The target is the ribosomal N-acetyltransferase YdaF from Burkholderiales.

Target sequence: MAYTKTITTERLILRKPQPSDEADFFAMHADPEVMRYFSEPPWQDASIAARKLAEDIAAFESEEFFRFAVTLKATGEYMGSCSLFSEHRQNRRAEIGYALARPHWGKGYMQEALSALLEYAFIERDLNRLEADIDPLNTASASALERQGFSKEGFLPERWIVGGHVSDTALYGLLRRTWEARRKGAA

Starting minibinder: MSPAARGAYARLKALGLSERVLYAYSKVAVEYYEEKEREGTITEKERKRLVAYRGLFAVLKERRAAQ

The two are predicted to dock like this:
Amino acid sequence: MAYTKTITTERLILRKPQPSDEADFFAMHADPEVMRYFSEPPWQDASIAARKLAEDIAAFESEEFFRFAVTLKATGEYMGSCSLFSEHRQNRRAEIGYALARPHWGKGYMQEALSALLEYAFIERDLNRLEADIDPLNTASASALERQGFSKEGFLPERWIVGGHVSDTALYGLLRRTWEARRKGAA
Amino acid sequence: MSPAARGAYARLKALGLSERVLYAYSKVAVEYYEEKEREGTITEKERKRLVAYRGLFAVLKERRAAQ
């Protein structure tokens, strides 16, 4: 009963996190290039990964939020994560996040994972609106969101202060009806 | 609670995790390692973890049922 949140694509399986993910989860978040545009520094202690992985596992069990492990279907290799969080049931909206370990960049995997996450969010979770908060300088992420149909809706200066570093937010949004129109046009 | 289960509990509590998270994590850990055992891919180190988490989950499950 607790494992119904598996999503299969052409090349990927998006699955709930599991104990064996800890090392890869840590390695990805310890990589400064992966974390370049994150509002927190690269993780320096494996205990951070252990704690967050346990919290992610518990959140899946209670359906509080979902940080899917993105894995390669052919091998089971852990490649990154994509998340649906801050769900507001009454307003039928949620936020998304994603990260891919550096060896897997540039191969279309994140687009494939995001497409599947959006279908899950709009269809399975019956959401109306998705949001993404990215660093305005993260043009790769902006392009990835725009390819999925997101539009930039705002600029929130100095939204984050982490370790004395101040950073801004570019807020992106996608409505269900826009997503549905794009699917029909692509079919 | 067995010494292995007590050790697992202590490690998880040291991370600052609530008993609700401990319950969910131990349940998933047991499921994960039992699947590896059925597949024949479980290592000796993982088998020791399975023993520990079975004991921990049993205790936490009993506590939850008593509430």
């Amino acid at each position: 009963m607790a494992y119904t949140k598996t999503i299969t694509t052409e090349r990927l399986i998006l699955r709930k996190p599991q104990p064996s993910d800890e090392a890869d989860f840590f390695a990805m978040h310890a990589d400064p290039e992966v974390m370049r545009y994150f509002s927190e520094p690269p993780w320096q202690d494996a205990s951070i990964a252990a704690r967050k992985l346990a919290e992610d596992i518990a959140a899946f069990e209670s359906e509080e939020f979902f940080r899917f492990a993105v894995t390669l279907k052919a091998t089971g290799e852990y490649m990154g994560s994509c998340s649906l969080f801050s769900e507001h049931r009454q307003n039928r909206r949620a936020e998304i996040g994603y990260a891919l370990a550096r060896p897997h960049w540039g191969k279309g995997y994140m687009q494939e994972a995001l497409s599947a996450l959006l279908e899950y969010a709009f269809i399975e979770r019956d959401l109306n609106r998705l949001e993404a908060d990215i660093d305005p300088l993260n043009t790769a992420s902006a392009s990835a969101l725009e390819r999925q149909g997101f539009s930039k809706e705002g600029f929130l200066p100095e939204r984050w202060i982490v370790g004395g570093h101040v950073s801004d937010t570019a807020l992106y949004g996608l409505l269900r009806r826009t997503w549905e129109a794009r699917r029909k046009g692509a079919a | 609670m067995s010494p292995a289960a007590r050790g697992a509990y202590a490690r998880l509590k040291a991370l600052g995790l609530s008993e609700r998270v401990l319950y969910a994590y131990s349940k998933v850990a047991v499921e994960y390692y039992e699947e590896k055992e059925r597949e024949g891919t479980i290592t000796e180190k993982e088998r020791k973890r399975l023993v520990a988490y079975r004991g921990l989950f049993a205790v936490l499950k009993e506590r939850r049922a008593a509430q």

All structures and binding effects here are computed, and only experiments could confirm them.

The variant with the binder mutations Arg6→Glu and Leu15→Phe is predicted to bind less tightly than the starting design. Both positions are in helix 1, where Arg6 makes no lasting contact but Leu15 rests against the target's Ser47, Ala50 and Arg51. A phenyl ring may be too bulky there, although the variant cannot be placed reliably and the charge reversal could also matter. The starting design remains the parent sequence, meaning the best so far, on which the next variant is built.

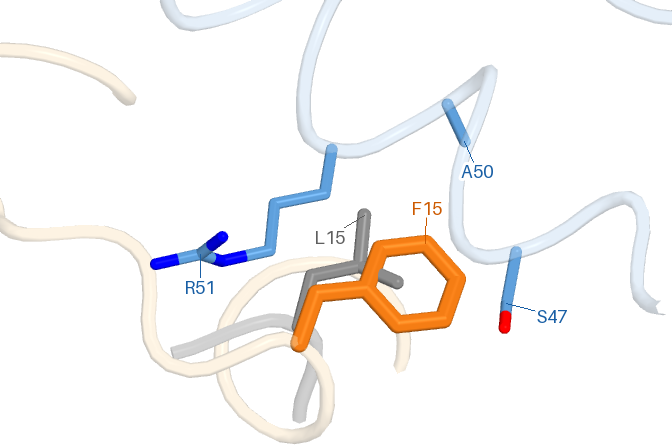
Leu15→Phe beside target Ser47, Ala50 and Arg51, with the old side chain in gray, the new one in orange and target residues in blue. Only one of the repeated predictions is pictured each time, with dashes for its possible hydrogen bonds; the discussion ignores those that don't recur across predictions.

Leu15→Lys with Tyr25→Met greatly destabilizes the modelled complex. In the parent sequence, Tyr25 on helix 2 covers a nonpolar patch formed by target Pro19, Ala54 and Ile57. No dependable binding geometry emerges for the variant. Removing that ring while putting a charge at binder position 15 plausibly weakens two packing sites at once.

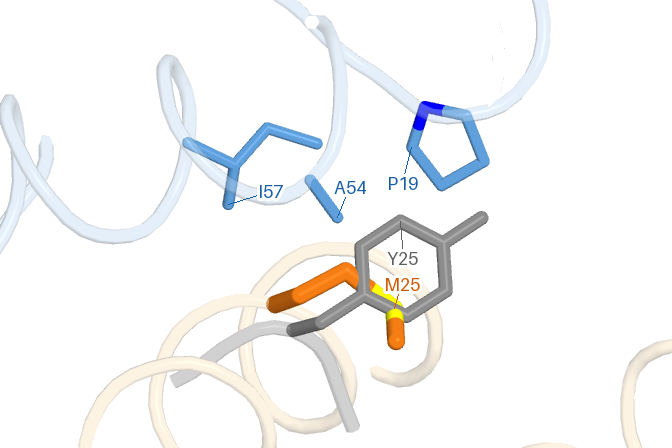
Tyr25→Met near target Pro19, Ala54 and Ile57, with the variant laid onto the parent's pose.

When you put Val28→Ile and Tyr33→Met into helix 2, predicted affinity falls sharply. The binder's Val28 sits against target Ile57 and Glu61, whereas its Tyr33 only grazes target Pro19. Isoleucine might crowd a snug site, or the tyrosine might support the binder's own fold, but the variant's placement is too uncertain to tell.

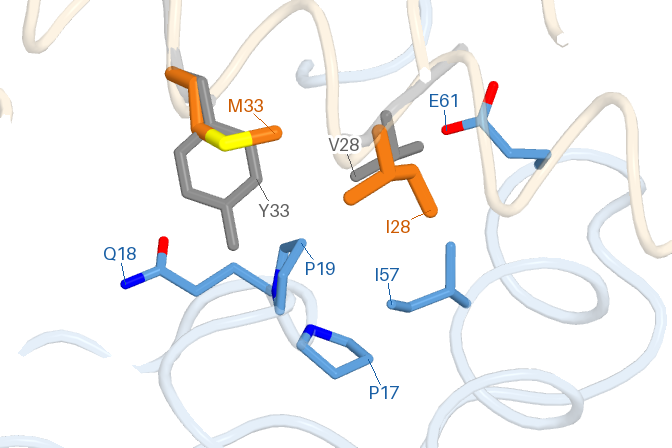
Val28→Ile and Tyr33→Met, overlaid on the parent's pose, with target Pro17, Gln18, Pro19, Ile57 and Glu61.

With Tyr25→Phe and Val28→Tyr, the binder is expected to hold the target less firmly. Both original side chains touch target Ile57, and the model gives no trustworthy picture of their replacements. Fitting a tyrosine into a valine's space seems more disruptive than removing a hydroxyl, but neither mutation is tested alone.

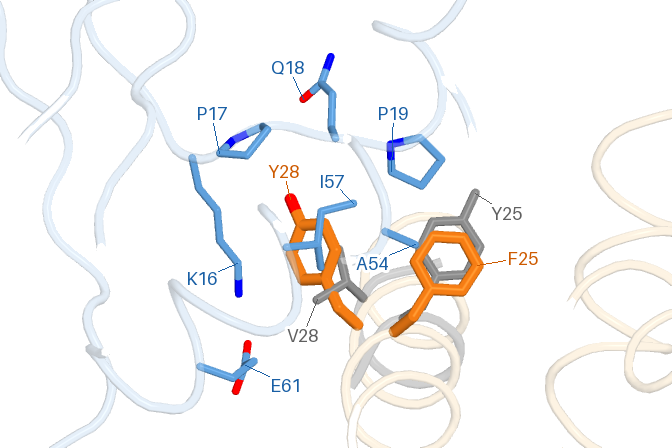
Tyr25→Phe and Val28→Tyr among target residues including Pro19, Ala54, Ile57 and Glu61.

Provided Ala24→Ile is present, the binder's hold is predicted to tighten greatly. This helix 2 position touches target Ala58 and Glu61 both before and after, so the larger hydrophobic side chain probably fills space that alanine leaves open. Elsewhere, binder Arg20 gains a hydrogen bond to target Ser62, while binder Tyr25 loses contact with target Pro19. This variant becomes the parent sequence.

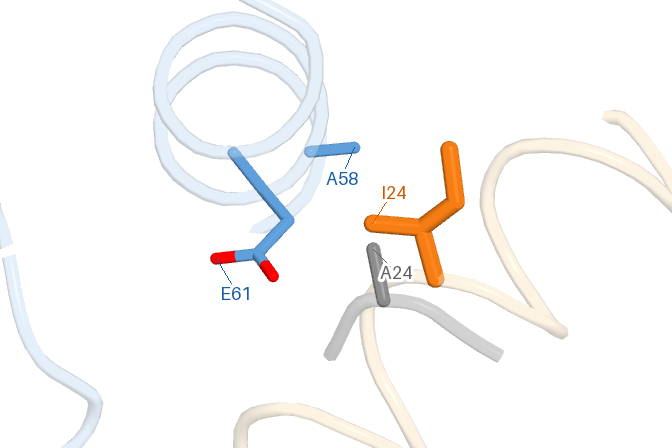
Ala24→Ile next to target Ala58 and Glu61.

The Leu15→Thr, Lys27→Arg variant is computed to bind far less tightly than its parent and has no reliable placement. Threonine is shorter and more polar than leucine, so it may cover target Ser47, Ala50 and Arg51 poorly. On helix 2, Lys27 forms a salt bridge with target Glu61, and arginine keeps the charge but not necessarily the geometry.

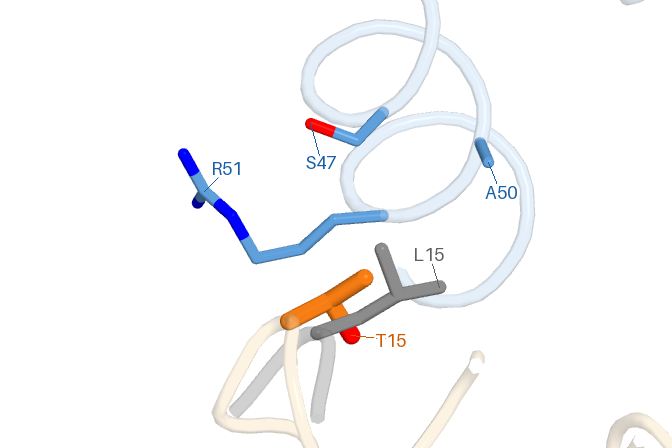
Leu15→Thr with target Ser47, Ala50 and Arg51.

Together, Arg20→Gln and Tyr33→Gln strongly destabilize the predicted complex. The binder's Arg20, on helix 2, has a hydrogen bond to target Ser62 and a salt bridge to target Glu64, and neutral glutamine keeps neither. Binder position 33 gives up its faint contact with target Pro19, and the bridge from binder Lys27 to target Glu61 also goes. Lost charge pairing is a likely cause, even though binder Glu31 no longer sits close to the like charge of target Glu61.

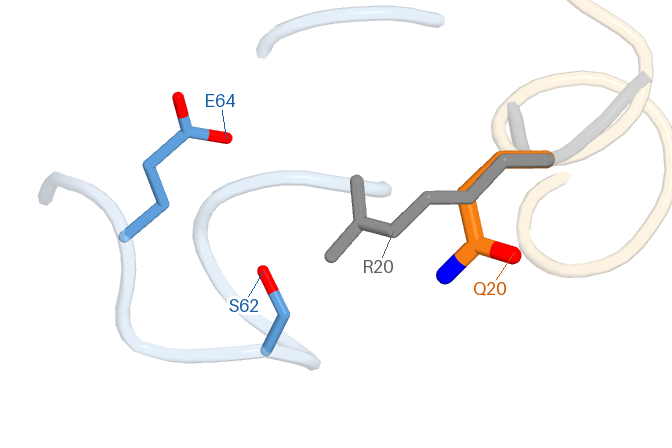
Arg20→Gln beside target Ser62 and Glu64.

When you put Ile24→Tyr and Glu62→Lys into the binder, predicted affinity rises. The tyrosine keeps the contacts with target Ala58 and Glu61 and extends to target Ser62, while binder Val21 picks up target Glu55. The binder's own position 62, on helix 3, has no steady contact with either side chain. That makes the ring's wider coverage the more obvious explanation, though the charge change may contribute. Both mutations pass into the parent sequence.

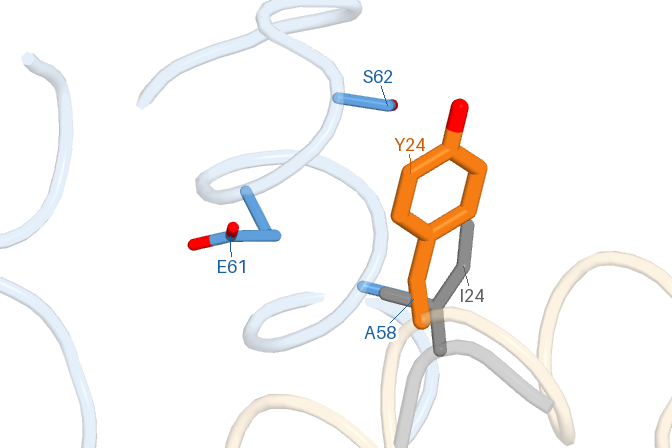
Ile24→Tyr against target Ala58, Glu61 and Ser62.

With Val21→His and Tyr33→Ile, the modelled binder holds the target much less firmly. Val21 on helix 2 touches target Glu55 and Ala58, but histidine retains only Glu55, and binder Ile33 makes no lasting contact. Other contacts shift as well: binder Glu31 gains a salt bridge to target Lys16, for example, while binder Leu15, Leu17 and Tyr32 lose target Arg51, Glu55 and Pro19, respectively. A larger, polar residue at position 21 may keep the helices from seating as before.

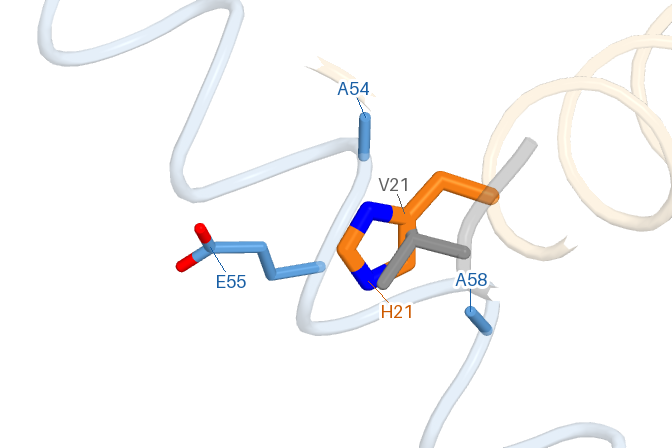
Val21→His near target Ala54, Glu55 and Ala58.

Once Leu15→His is present, the binder's hold is expected to loosen greatly. Histidine still touches target Ser47, Ala50 and Arg51, so the contacts alone don't explain the drop. This single mutation does show that position 15 is sensitive, perhaps because leucine matches the alanine and the arginine's aliphatic stem better than a flat, polar ring does.

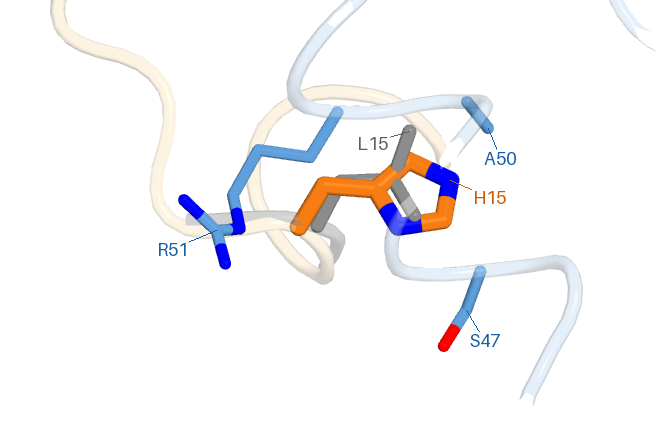
Leu15→His alongside target Ser47, Ala50 and Arg51.

The Tyr24→Phe variant is predicted to bind about as tightly as the parent sequence. Either ring lies across target Ala58, Glu61 and Ser62, which suggests that the hydroxyl adds little and that bulk is what counts here. The parent sequence keeps its tyrosine.

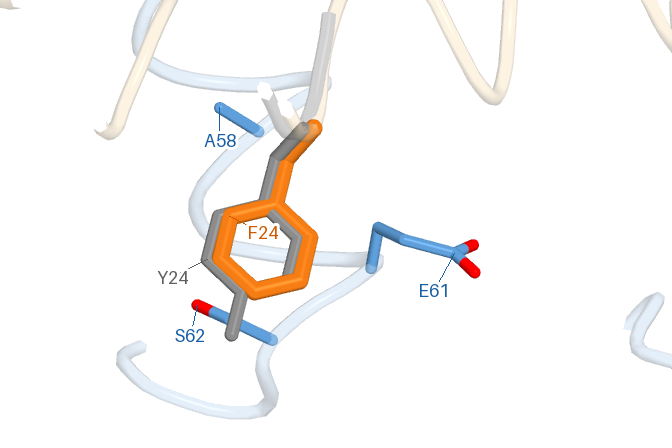
Tyr24→Phe with target Ala58, Glu61 and Ser62.

Leu15→Tyr plus Tyr33→Glu severely destabilizes the computed complex. Tyrosine at binder position 15 keeps target Ser47 and Ala50 but loses Arg51, and the new glutamate has no steady partner. Binder Val21 and Tyr32 also lose target Glu55 and Pro19, respectively. New contacts from binder Tyr25 to target Pro19 and from binder Glu31 to target Lys16 apparently fail to compensate. The result fits a preference for leucine at position 15, although position 33 may share the blame.

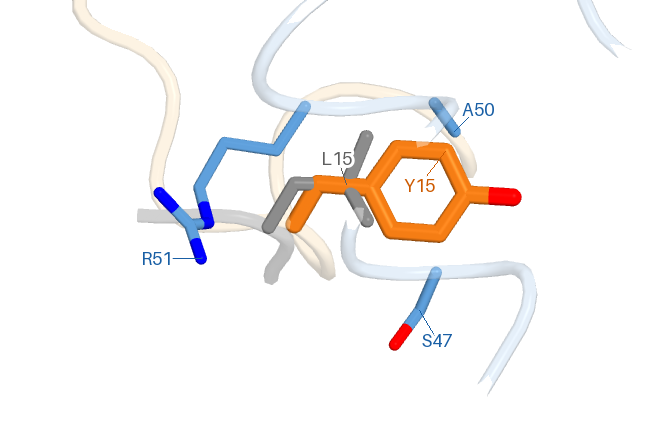
Leu15→Tyr next to target Ser47, Ala50 and Arg51.

When you introduce Leu22→Met and Tyr32→Phe, both in helix 2, computed affinity rises. Binder Tyr32 lies against target Gln18 and Pro19 and hydrogen-bonds to target Ser20. Phenylalanine gives up that bond and nestles against the serine instead, keeping the other contacts, so a plain ring appears sufficient. Binder position 22 has no lasting target contact before or after, but methionine could act within the fold, so the credit belongs to the pair. Both are carried forward.

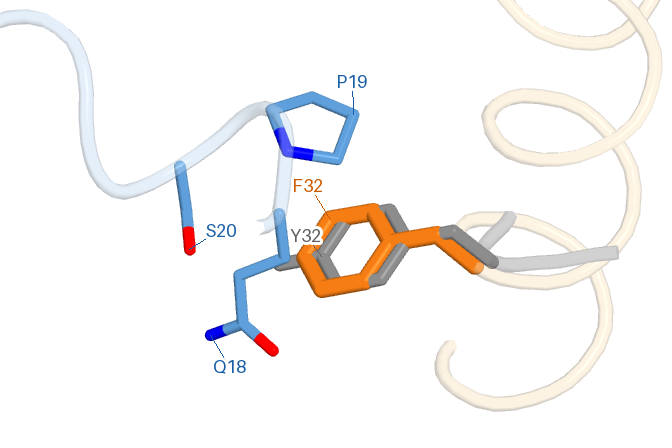
Tyr32→Phe beside target Gln18, Pro19 and Ser20.

With Ser26→Val in helix 2 and Lys62→Glu in helix 3, the binder is predicted to hold the target about as firmly. Neither position engages the target steadily in either form, and although binder Leu15 and Leu17 lose target Arg51 and Glu55, respectively, there is no clear cost. Restoring the glutamate with so little effect hints that Tyr24 drove the earlier gain, unless the valine masks a loss. The parent sequence is unchanged.

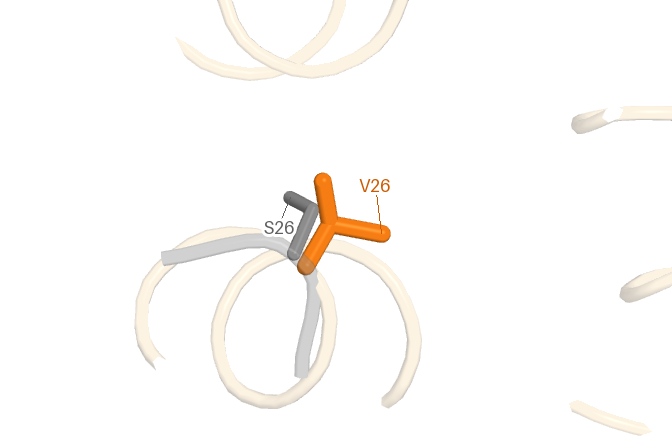
Ser26→Val, with no target residue close enough to be drawn.

Provided Val21→Leu and Lys27→Tyr are both present, the modelled hold loosens greatly. Leucine touches target Ala58 but no longer Glu55, and tyrosine leans on target Glu61 where lysine formed a salt bridge. Binder Leu15 also loses target Ser47, and Leu17 in the binder's loop loses target Arg51 and Glu55, although binder Glu31 pairs with target Lys16. Crowding at position 21 and the missing charge at position 27 are both plausible causes.

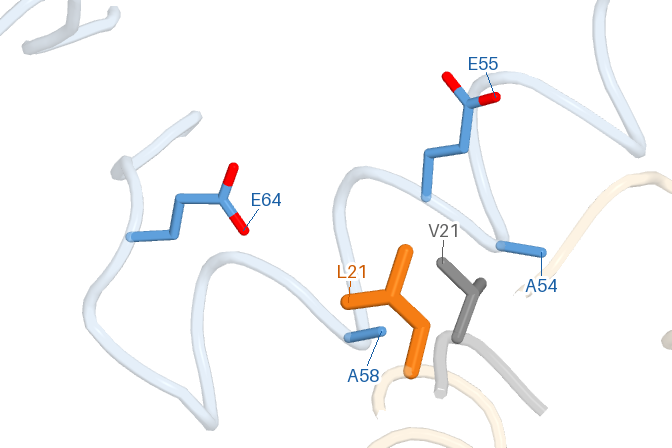
Val21→Leu among target Ala54, Glu55, Ala58 and Glu64.

The best design overall differs from the start by Leu22→Met, Ala24→Tyr, Tyr32→Phe and Glu62→Lys. It is predicted to bind far more tightly, and its interface is modelled with confidence.

Final sequence: MSPAARGAYARLKALGLSERVMYYYSKVAVEFYEEKEREGTITEKERKRLVAYRGLFAVLKKRRAAQ

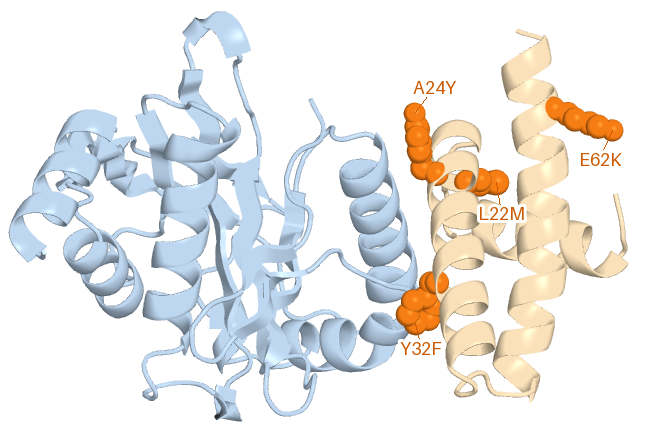
The whole final complex, with the target in pale blue, the binder in pale orange and side chains that differ from the start as orange spheres.

The predictions favor a binder that lays a largely hydrophobic face along the target's helical surface from Ser47 to Ser62. On the binder, that means a large side chain at position 24, where tyrosine and phenylalanine fare alike, flanked by compact valines at 21 and 28, with leucines at 15 and 17 near target Arg51. The best design also has aromatic rings at 25 and 32 around target Pro19. Its positively charged Arg20 and Lys27 pair with the target's Glu64 and Glu61, respectively.

The predictions argue against alanine at binder position 24, polar or aromatic replacements for Leu15, larger residues at 21 or 28, and removing the charge at 20 or 27. Every variant that replaces binder Tyr33 also fares much worse, despite its slight contact, so it is prudent to keep it. The evidence is firmest for positions 15 and 24, since the other mutated positions change only in pairs.